Interviewer: A loop proline sits between the helical and strand portions of this site on an ABM domain-containing protein from Clostridia. The binder is a nanobody.

The target sequence is: MITILAFMKALPGKENELAEVCALLANEVKVNEKGNFMYKVHVAAADPSEFILVEKYEDEQALEIHRNTAYLKEAKVKFQTLLAVPLQLKFLNELE

The starting nanobody is: EVQLVESGGGLVQAGGSLRLSCVASGITISDSFLAWYRQPPGNERDWVATIFDGRTSYADSVKGRFTVSRDNAKNTLYLQMNSLEPEDTATYYCWDWDREIWGQGTLVTVSS

Here is the predicted structure of the unmutated complex.
């Protein structure tokens, strides 16, 4: 089980468009990626420009499938004009 | 194993130019979302420039002065830095988004 947090900061005025791109991306993952167990987009309660995506994959193979999808590539292109800085990832180990 | 190795840093006078290189192994530069970051002494890492799918973007502080590019045959990312200012003094890192991998950094010092 691989858990990832993706941190995004929207450019001023791009919050709604970023939310739409993330929602479409999450739907594509849900429909197409059997090895994905979670793909949930959140906005920070105190800052509407801060987004956090929570991802869970069965294994490295499932994650590599996600990395190579056409819809993720399309989302990455859109992120270049919607984010203030590049999206950052944190890989997590789940504690008992 | 993905590895990123930066080079080309050094001492340069204000108004000068430098070209940084980042040689990648374990990934194909042409398919990768890559960026340059910099860490000024005693400060956090700041984003500088990004390249993905033939598209580039820049932090406002470097726009018009810095150019990110790549050479797919050499699997190498470049940062051309022109009109350097003392405020550009930092350790410069290349970064791969998909795997959250950083290079070791290369120091750029801009003297007045």
């Amino acid at each position: 089980m691989i858990t990832i947090l993706a941190f995004m900061k929207a450019l001023p005025g791009k919050e709604n468009e970023l939310a739409e791109v993330c929602a479409l991306l999450a739907n594509e993952v849900k429909v197409n990626e059997k090895g994905n167990f979670m793909y949930k987009v959140h906005v920070a309660a105190a800052d509407p420009s801060e987004f956090i995506l929570v991802e869970k994959y069965e294994d490295e193979q499932a994650l590599e499938i996600h990395r190579n999808t056409a819809y993720l590539k399309e989302a990455k292109v859109k992120f270049q004009t919607l984010l203030a800085v590049p999206l950052q990832l944190k890989f997590l180990n789940e504690l008992e | 194993e993905v590895q990123l190795v930066e080079s080309g840093g050094g001492l340069v006078q204000a108004g000068g130019s430098l070209r940084l290189s980042c040689v990648a192994s374990g990934i194909t530069i042409s398919d990768s979302f890559l960026a340059w970051y910099r860490q000024p002494p005693g400060n956090e890492r700041d984003w500088v420039a990004t390249i993905f799918d033939g598209r580039t973007s820049y932090a406002d502080s470097v726009k018009g002065r810095f150019t990110v590019s790549r050479d797919n045959a050499k699997n190498t990312l470049y940062l051309q830095m022109n009109s350097l200012e003392p405020e550009d003094t930092a350790t410069y890192y290349c970064w791969d988004w998909d795997r959250e991998i950083w290079g070791q950094g290369t120091l750029v010092t801009v003297s007045s």

How do they meet?

Designer: The structures are modelled, so every effect on binding is a prediction rather than a measurement. Numbering is sequential along each chain, with no antibody scheme. That proline, target P86, lies against binder F33, W47 and W95. The binder's CDR2 loop meets the helix bearing target K73, K76, V77 and Q80, while CDR3 reaches from target E64 and R67 to L89 and F91.

Interviewer: Predict the consequence of D to I at binder position 53 for target engagement.

Designer: Probably far weaker engagement, so the parent, meaning the best design so far, stays. Binder D53 rests against target K73 and V77 and forms a salt bridge with the lysine. The candidate has no reliable placement. Isoleucine could suit the valine, but presumably cannot make up for the charge pair.

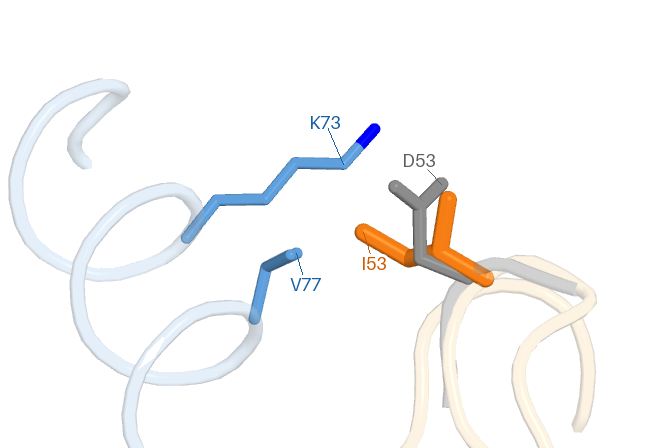
D to I at position 53 is laid onto the parent's pose near target K73 and V77, with the old side chain gray, the new one orange and target residues blue. These views use one predicted model apiece and draw its polar contacts as dashes; the text follows the consensus of the predictions, so the two can differ.

Interviewer: Suppose E to V at position 100 is introduced. What happens to binding?

Designer: It probably weakens sharply, and the substitution is dropped. Binder E100, in CDR3, lies against target L89 and F91; with valine, the model finds no convincing arrangement. Those neighbours are hydrophobic, but a short, branched side chain may lack the necessary reach or polar tip.

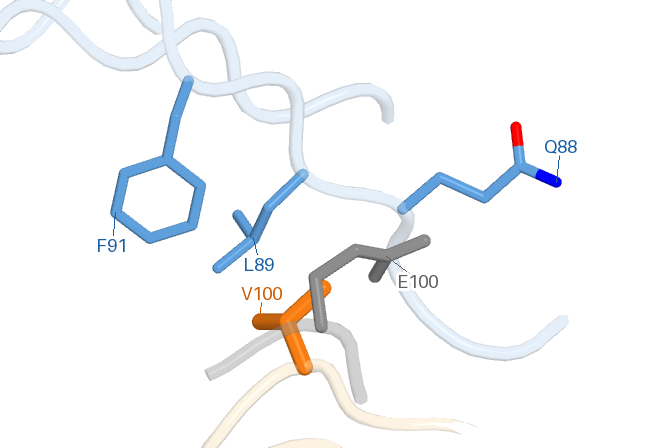
E to V at position 100 is shown with target Q88, L89 and F91.

Interviewer: Say whether F to L at position 33 raises binding.

Designer: It doesn't; predicted binding falls steeply, so phenylalanine stays. From CDR1, binder F33 touches target K76, Q80 and P86, spanning helix and loop. The candidate cannot be placed with confidence, which suggests that leucine is a poor replacement for a broad, flat ring here.

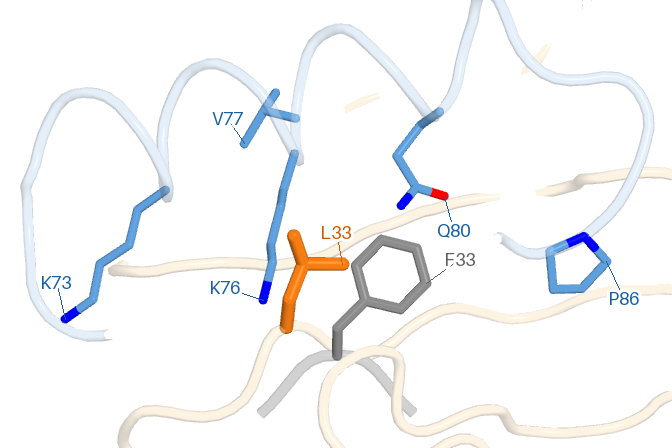
F to L at position 33 is shown with target K73, K76, V77, Q80 and P86.

Interviewer: After F to Y at position 52, does binding go down?

Designer: No, it is predicted to stay about level, and the parent is kept. Binder F52, in CDR2, contacts target K73, K76 and V77. Tyrosine keeps the latter two but loses K73, and binder D53 also loses its packing and salt bridge there. The added hydroxyl brings no evident benefit, and the contacts don't explain why those losses cost so little.

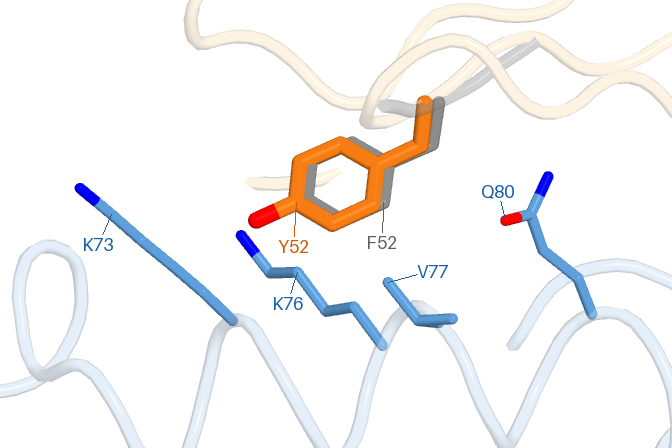
F to Y at position 52 is shown with target K73, K76, V77 and Q80.

Interviewer: What do you predict for engagement with T to I at position 56?

Designer: Probably weaker engagement, so threonine remains. Binder T56, in CDR2, only grazes target Q80, and the candidate's placement is uncertain. So faint a contact hardly explains the loss, though the hydroxyl may help the loop hold its shape.

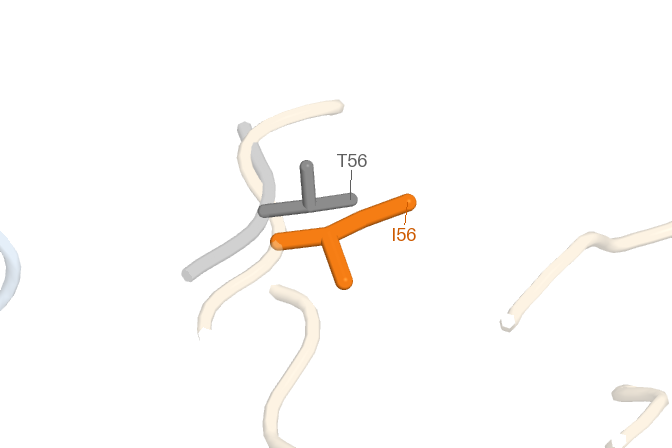
T to I at position 56 is shown with no target residue close enough to draw.

Interviewer: Suppose the binder carries S to D at position 57. What happens?

Designer: Binding probably weakens greatly, and the parent stands. Binder S57, also in CDR2, just brushes target Q80, while the aspartate candidate has no dependable bound model. A charge at this edge might lose surrounding water without gaining a partner.

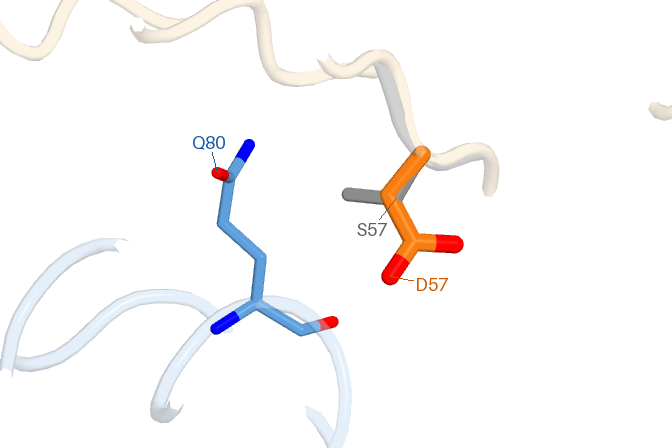
S to D at position 57 is laid onto the parent's pose beside target Q80.

Interviewer: Does R to M at position 99 raise binding?

Designer: It doesn't; it lowers predicted binding by a wide margin and is set aside. Binder R99, in CDR3, forms a salt bridge with target E64 while lying against the similarly charged R67. Methionine would remove that repulsion, yet no trustworthy pose emerges. I infer that the bridge outweighs the unfavorable neighbour.

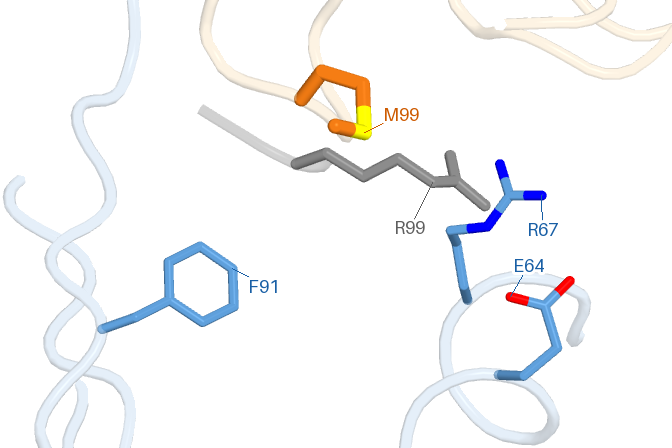
R to M at position 99 is shown with target E64, R67 and F91.

Interviewer: After I to V at position 29, does binding go down?

Designer: No, predicted binding goes up instead, and this candidate becomes the parent. Neither side chain makes a lasting target contact from this CDR1 position. Elsewhere, binder framework residue Y37 gains a hydrogen bond to target Q88. The smaller side chain may subtly change how the nanobody sits, but any such effect is indirect.

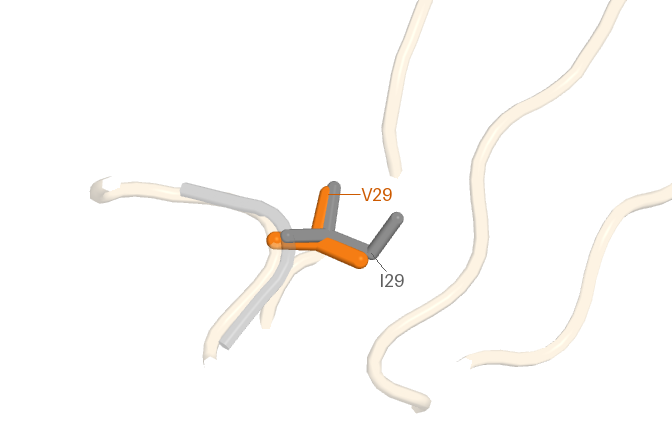
I to V at position 29 is shown with no target residue within drawing distance.

Interviewer: Predict the consequence of E to Q at position 100.

Designer: Probably stronger engagement, so it is carried forward alongside V29. In the parent, binder E100 now hydrogen-bonds to the backbone of target L89, besides touching L89 and F91. Glutamine keeps all this and adds packing against target Q88. A neutral amide of the same reach plausibly suits the strand better, since it can donate as well as accept hydrogen bonds and brings no charge near the hydrophobic residues.

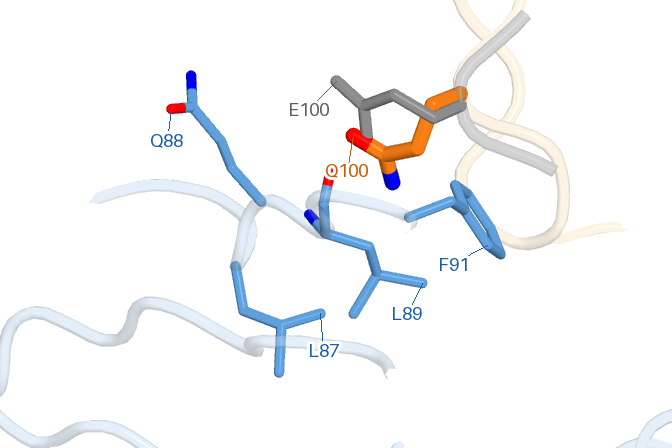
E to Q at position 100 is shown with target L87, Q88, L89 and F91.

Interviewer: Suppose R to F at position 99 is introduced. How does binding respond?

Designer: It probably weakens, so arginine stays. The ring settles against target R67 and removes the like-charge pairing, but gives up the salt bridge to target E64. As with methionine, hydrophobic bulk seems a poor trade for that bridge.

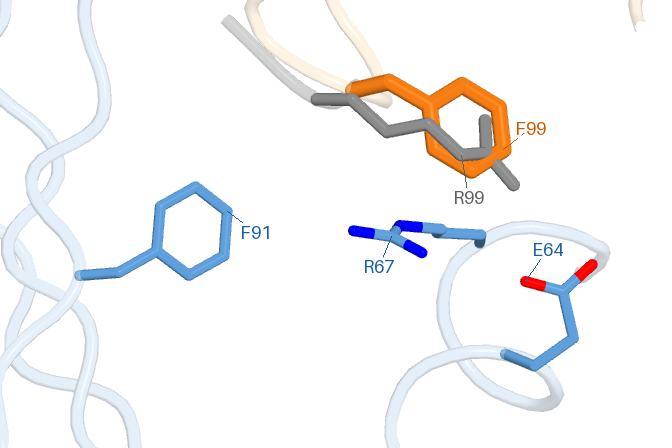
R to F at position 99 is shown with target E64, R67 and F91.

Interviewer: Say whether W to D at position 97 raises binding.

Designer: It doesn't; expected binding drops heavily, and tryptophan is retained. In this parent, W97 of CDR3 nestles against target K76, F79, L87 and L89. With aspartate, the complex is poorly defined. A small, charged group presumably cannot cover that largely nonpolar patch, even with a lysine nearby.

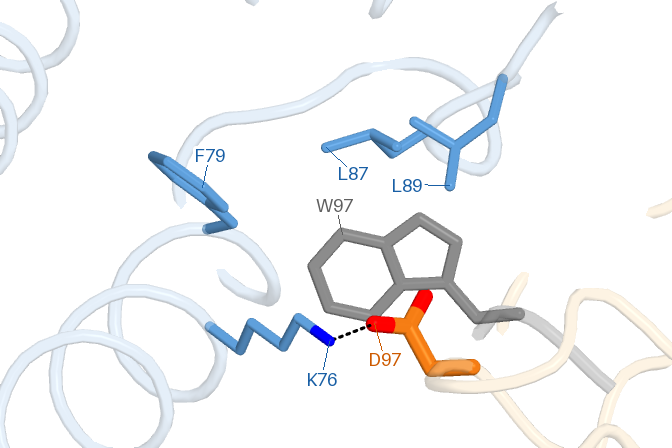
W to D at position 97 is shown with target K76, F79, L87 and L89.

Interviewer: Does binding fall after S to G at position 30?

Designer: No, it stays roughly level in the prediction, and the parent is unchanged. Neither residue at this CDR1 position consistently reaches the target. Binder W97 gains a hydrogen bond to the backbone of target L87 and loses contact with target F79, changes that may offset each other.

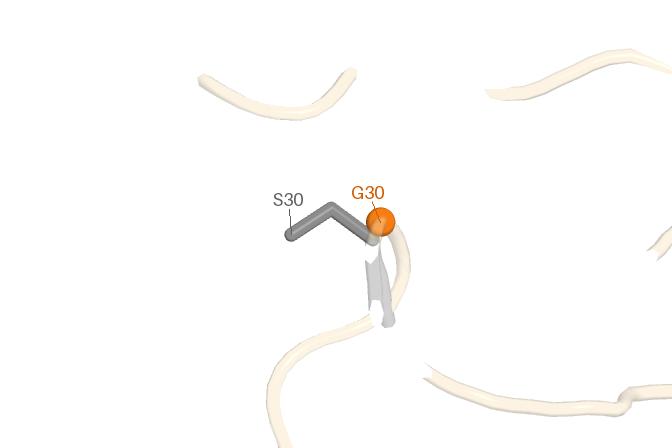
S to G at position 30 is shown with no target residue near enough to draw.

Interviewer: What consequence do you expect from Q to Y at position 100?

Designer: Probably much weaker engagement, so glutamine stays. Tyrosine hydrogen-bonds to target K76 and touches L87 and L89, but gives up glutamine's bond to the L89 backbone and its contacts with Q88 and F91. The binder also shifts: its W97 gains target P86, while its W47 leaves V85 and P86 and its F52 leaves K76. The ring seems too bulky for the parent's arrangement.

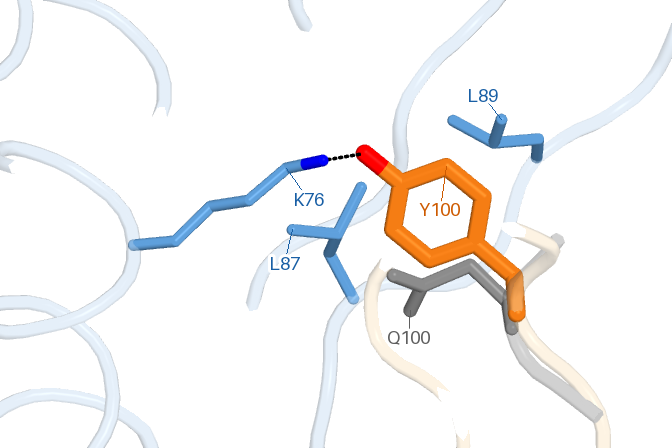
Q to Y at position 100 is shown with the parent laid onto the new pose, beside target K76, L87 and L89.

Interviewer: Suppose the substitution is Q to M at position 100. What happens?

Designer: Binding probably weakens severely, and the parent holds. Glutamine's contacts with target Q88, L89 and F91 give way to an uncertain placement. Methionine is similar in size but cannot match the amide's hydrogen bonding, which points to the bond with the target's L89 backbone as important.

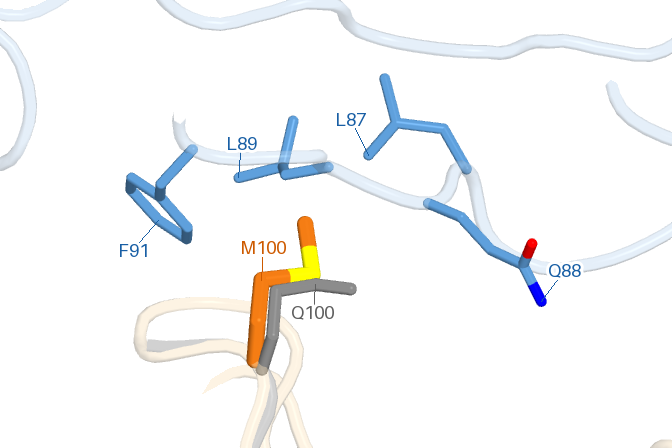
Q to M at position 100 is laid onto the parent's pose near target L87, Q88, L89 and F91.

Interviewer: Does S to T at position 57 raise binding?

Designer: It does in the prediction, and threonine joins V29 and Q100 in the parent. Where serine merely skims target Q80, threonine packs against it. Binder T50 also gains a hydrogen bond to Q80, and binder T50 and Y37 both gain contact with target P86. The extra methyl may fill a small gap while keeping the position neutral, unlike aspartate.

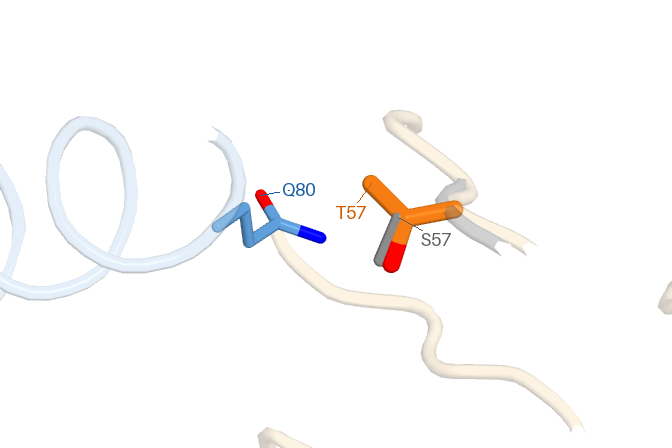
S to T at position 57 is shown beside target Q80.

Interviewer: On this parent, does binding go down after S to G at position 30?

Designer: No, computed binding stays about level, so serine remains. Again neither residue holds a target contact, and glycine's extra backbone freedom appears to make little difference.

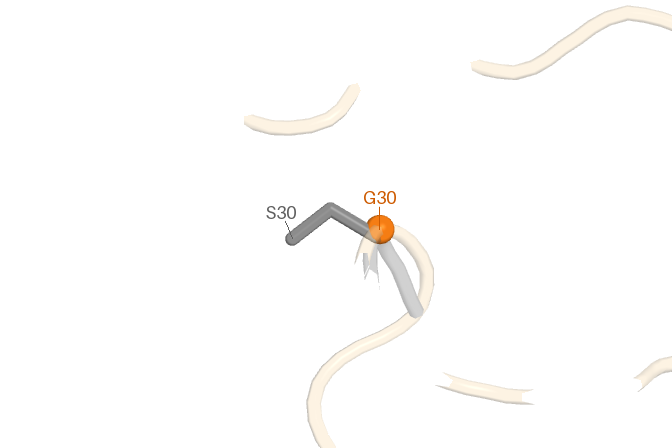
S to G at position 30 is shown on this parent, with no target residue close enough to draw.

Interviewer: Which design comes out best overall?

Designer: The one combining I to V at position 29, S to T at position 57 and E to Q at position 100. It is predicted to bind far better than the start, and its interface is modelled with confidence.

Its sequence is: EVQLVESGGGLVQAGGSLRLSCVASGITVSDSFLAWYRQPPGNERDWVATIFDGRTTYADSVKGRFTVSRDNAKNTLYLQMNSLEPEDTATYYCWDWDRQIWGQGTLVTVSS

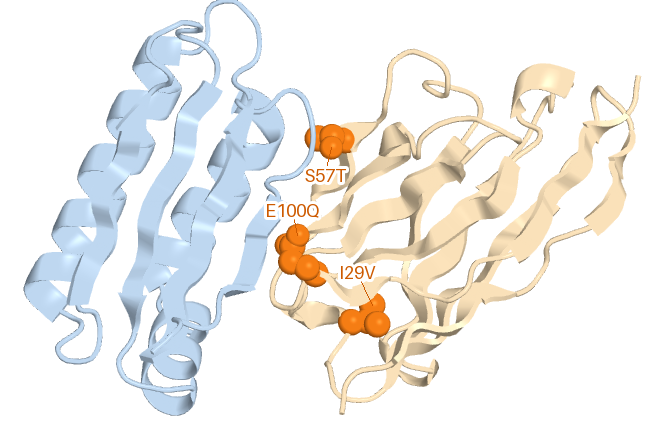
The whole final complex shows the target in pale blue and the binder in pale orange, with side chains that differ from the start as orange spheres.

Interviewer: What does this target want from a binder?

Designer: The predictions favor aromatic packing flanked by matched charges. On the binder, that means F33 against target K76 and Q80, W97 against target K76, F79 and L87, and phenylalanine or tyrosine at 52 along the helix. Acidic binder D53 faces target K73, although the tyrosine candidate tolerates losing that bridge, and basic binder R99 pairs with target E64. Binder Y37, W47, T50 and W95 surround target P86, and binder D98 pairs with target K76, but no substitution tests those positions.

The predicted gains come from conservative changes in the binder: a neutral amide at 100 for the target's strand, a small, uncharged threonine at 57, and valine at 29, away from the contact surface. The predictions disfavor shrinking the rings at 33 or 97, putting an acid at 57, and swapping the polar or charged side chains at 53, 56, 99 or 100 for hydrophobic or aromatic ones, even where the neighbouring target surface looks greasy.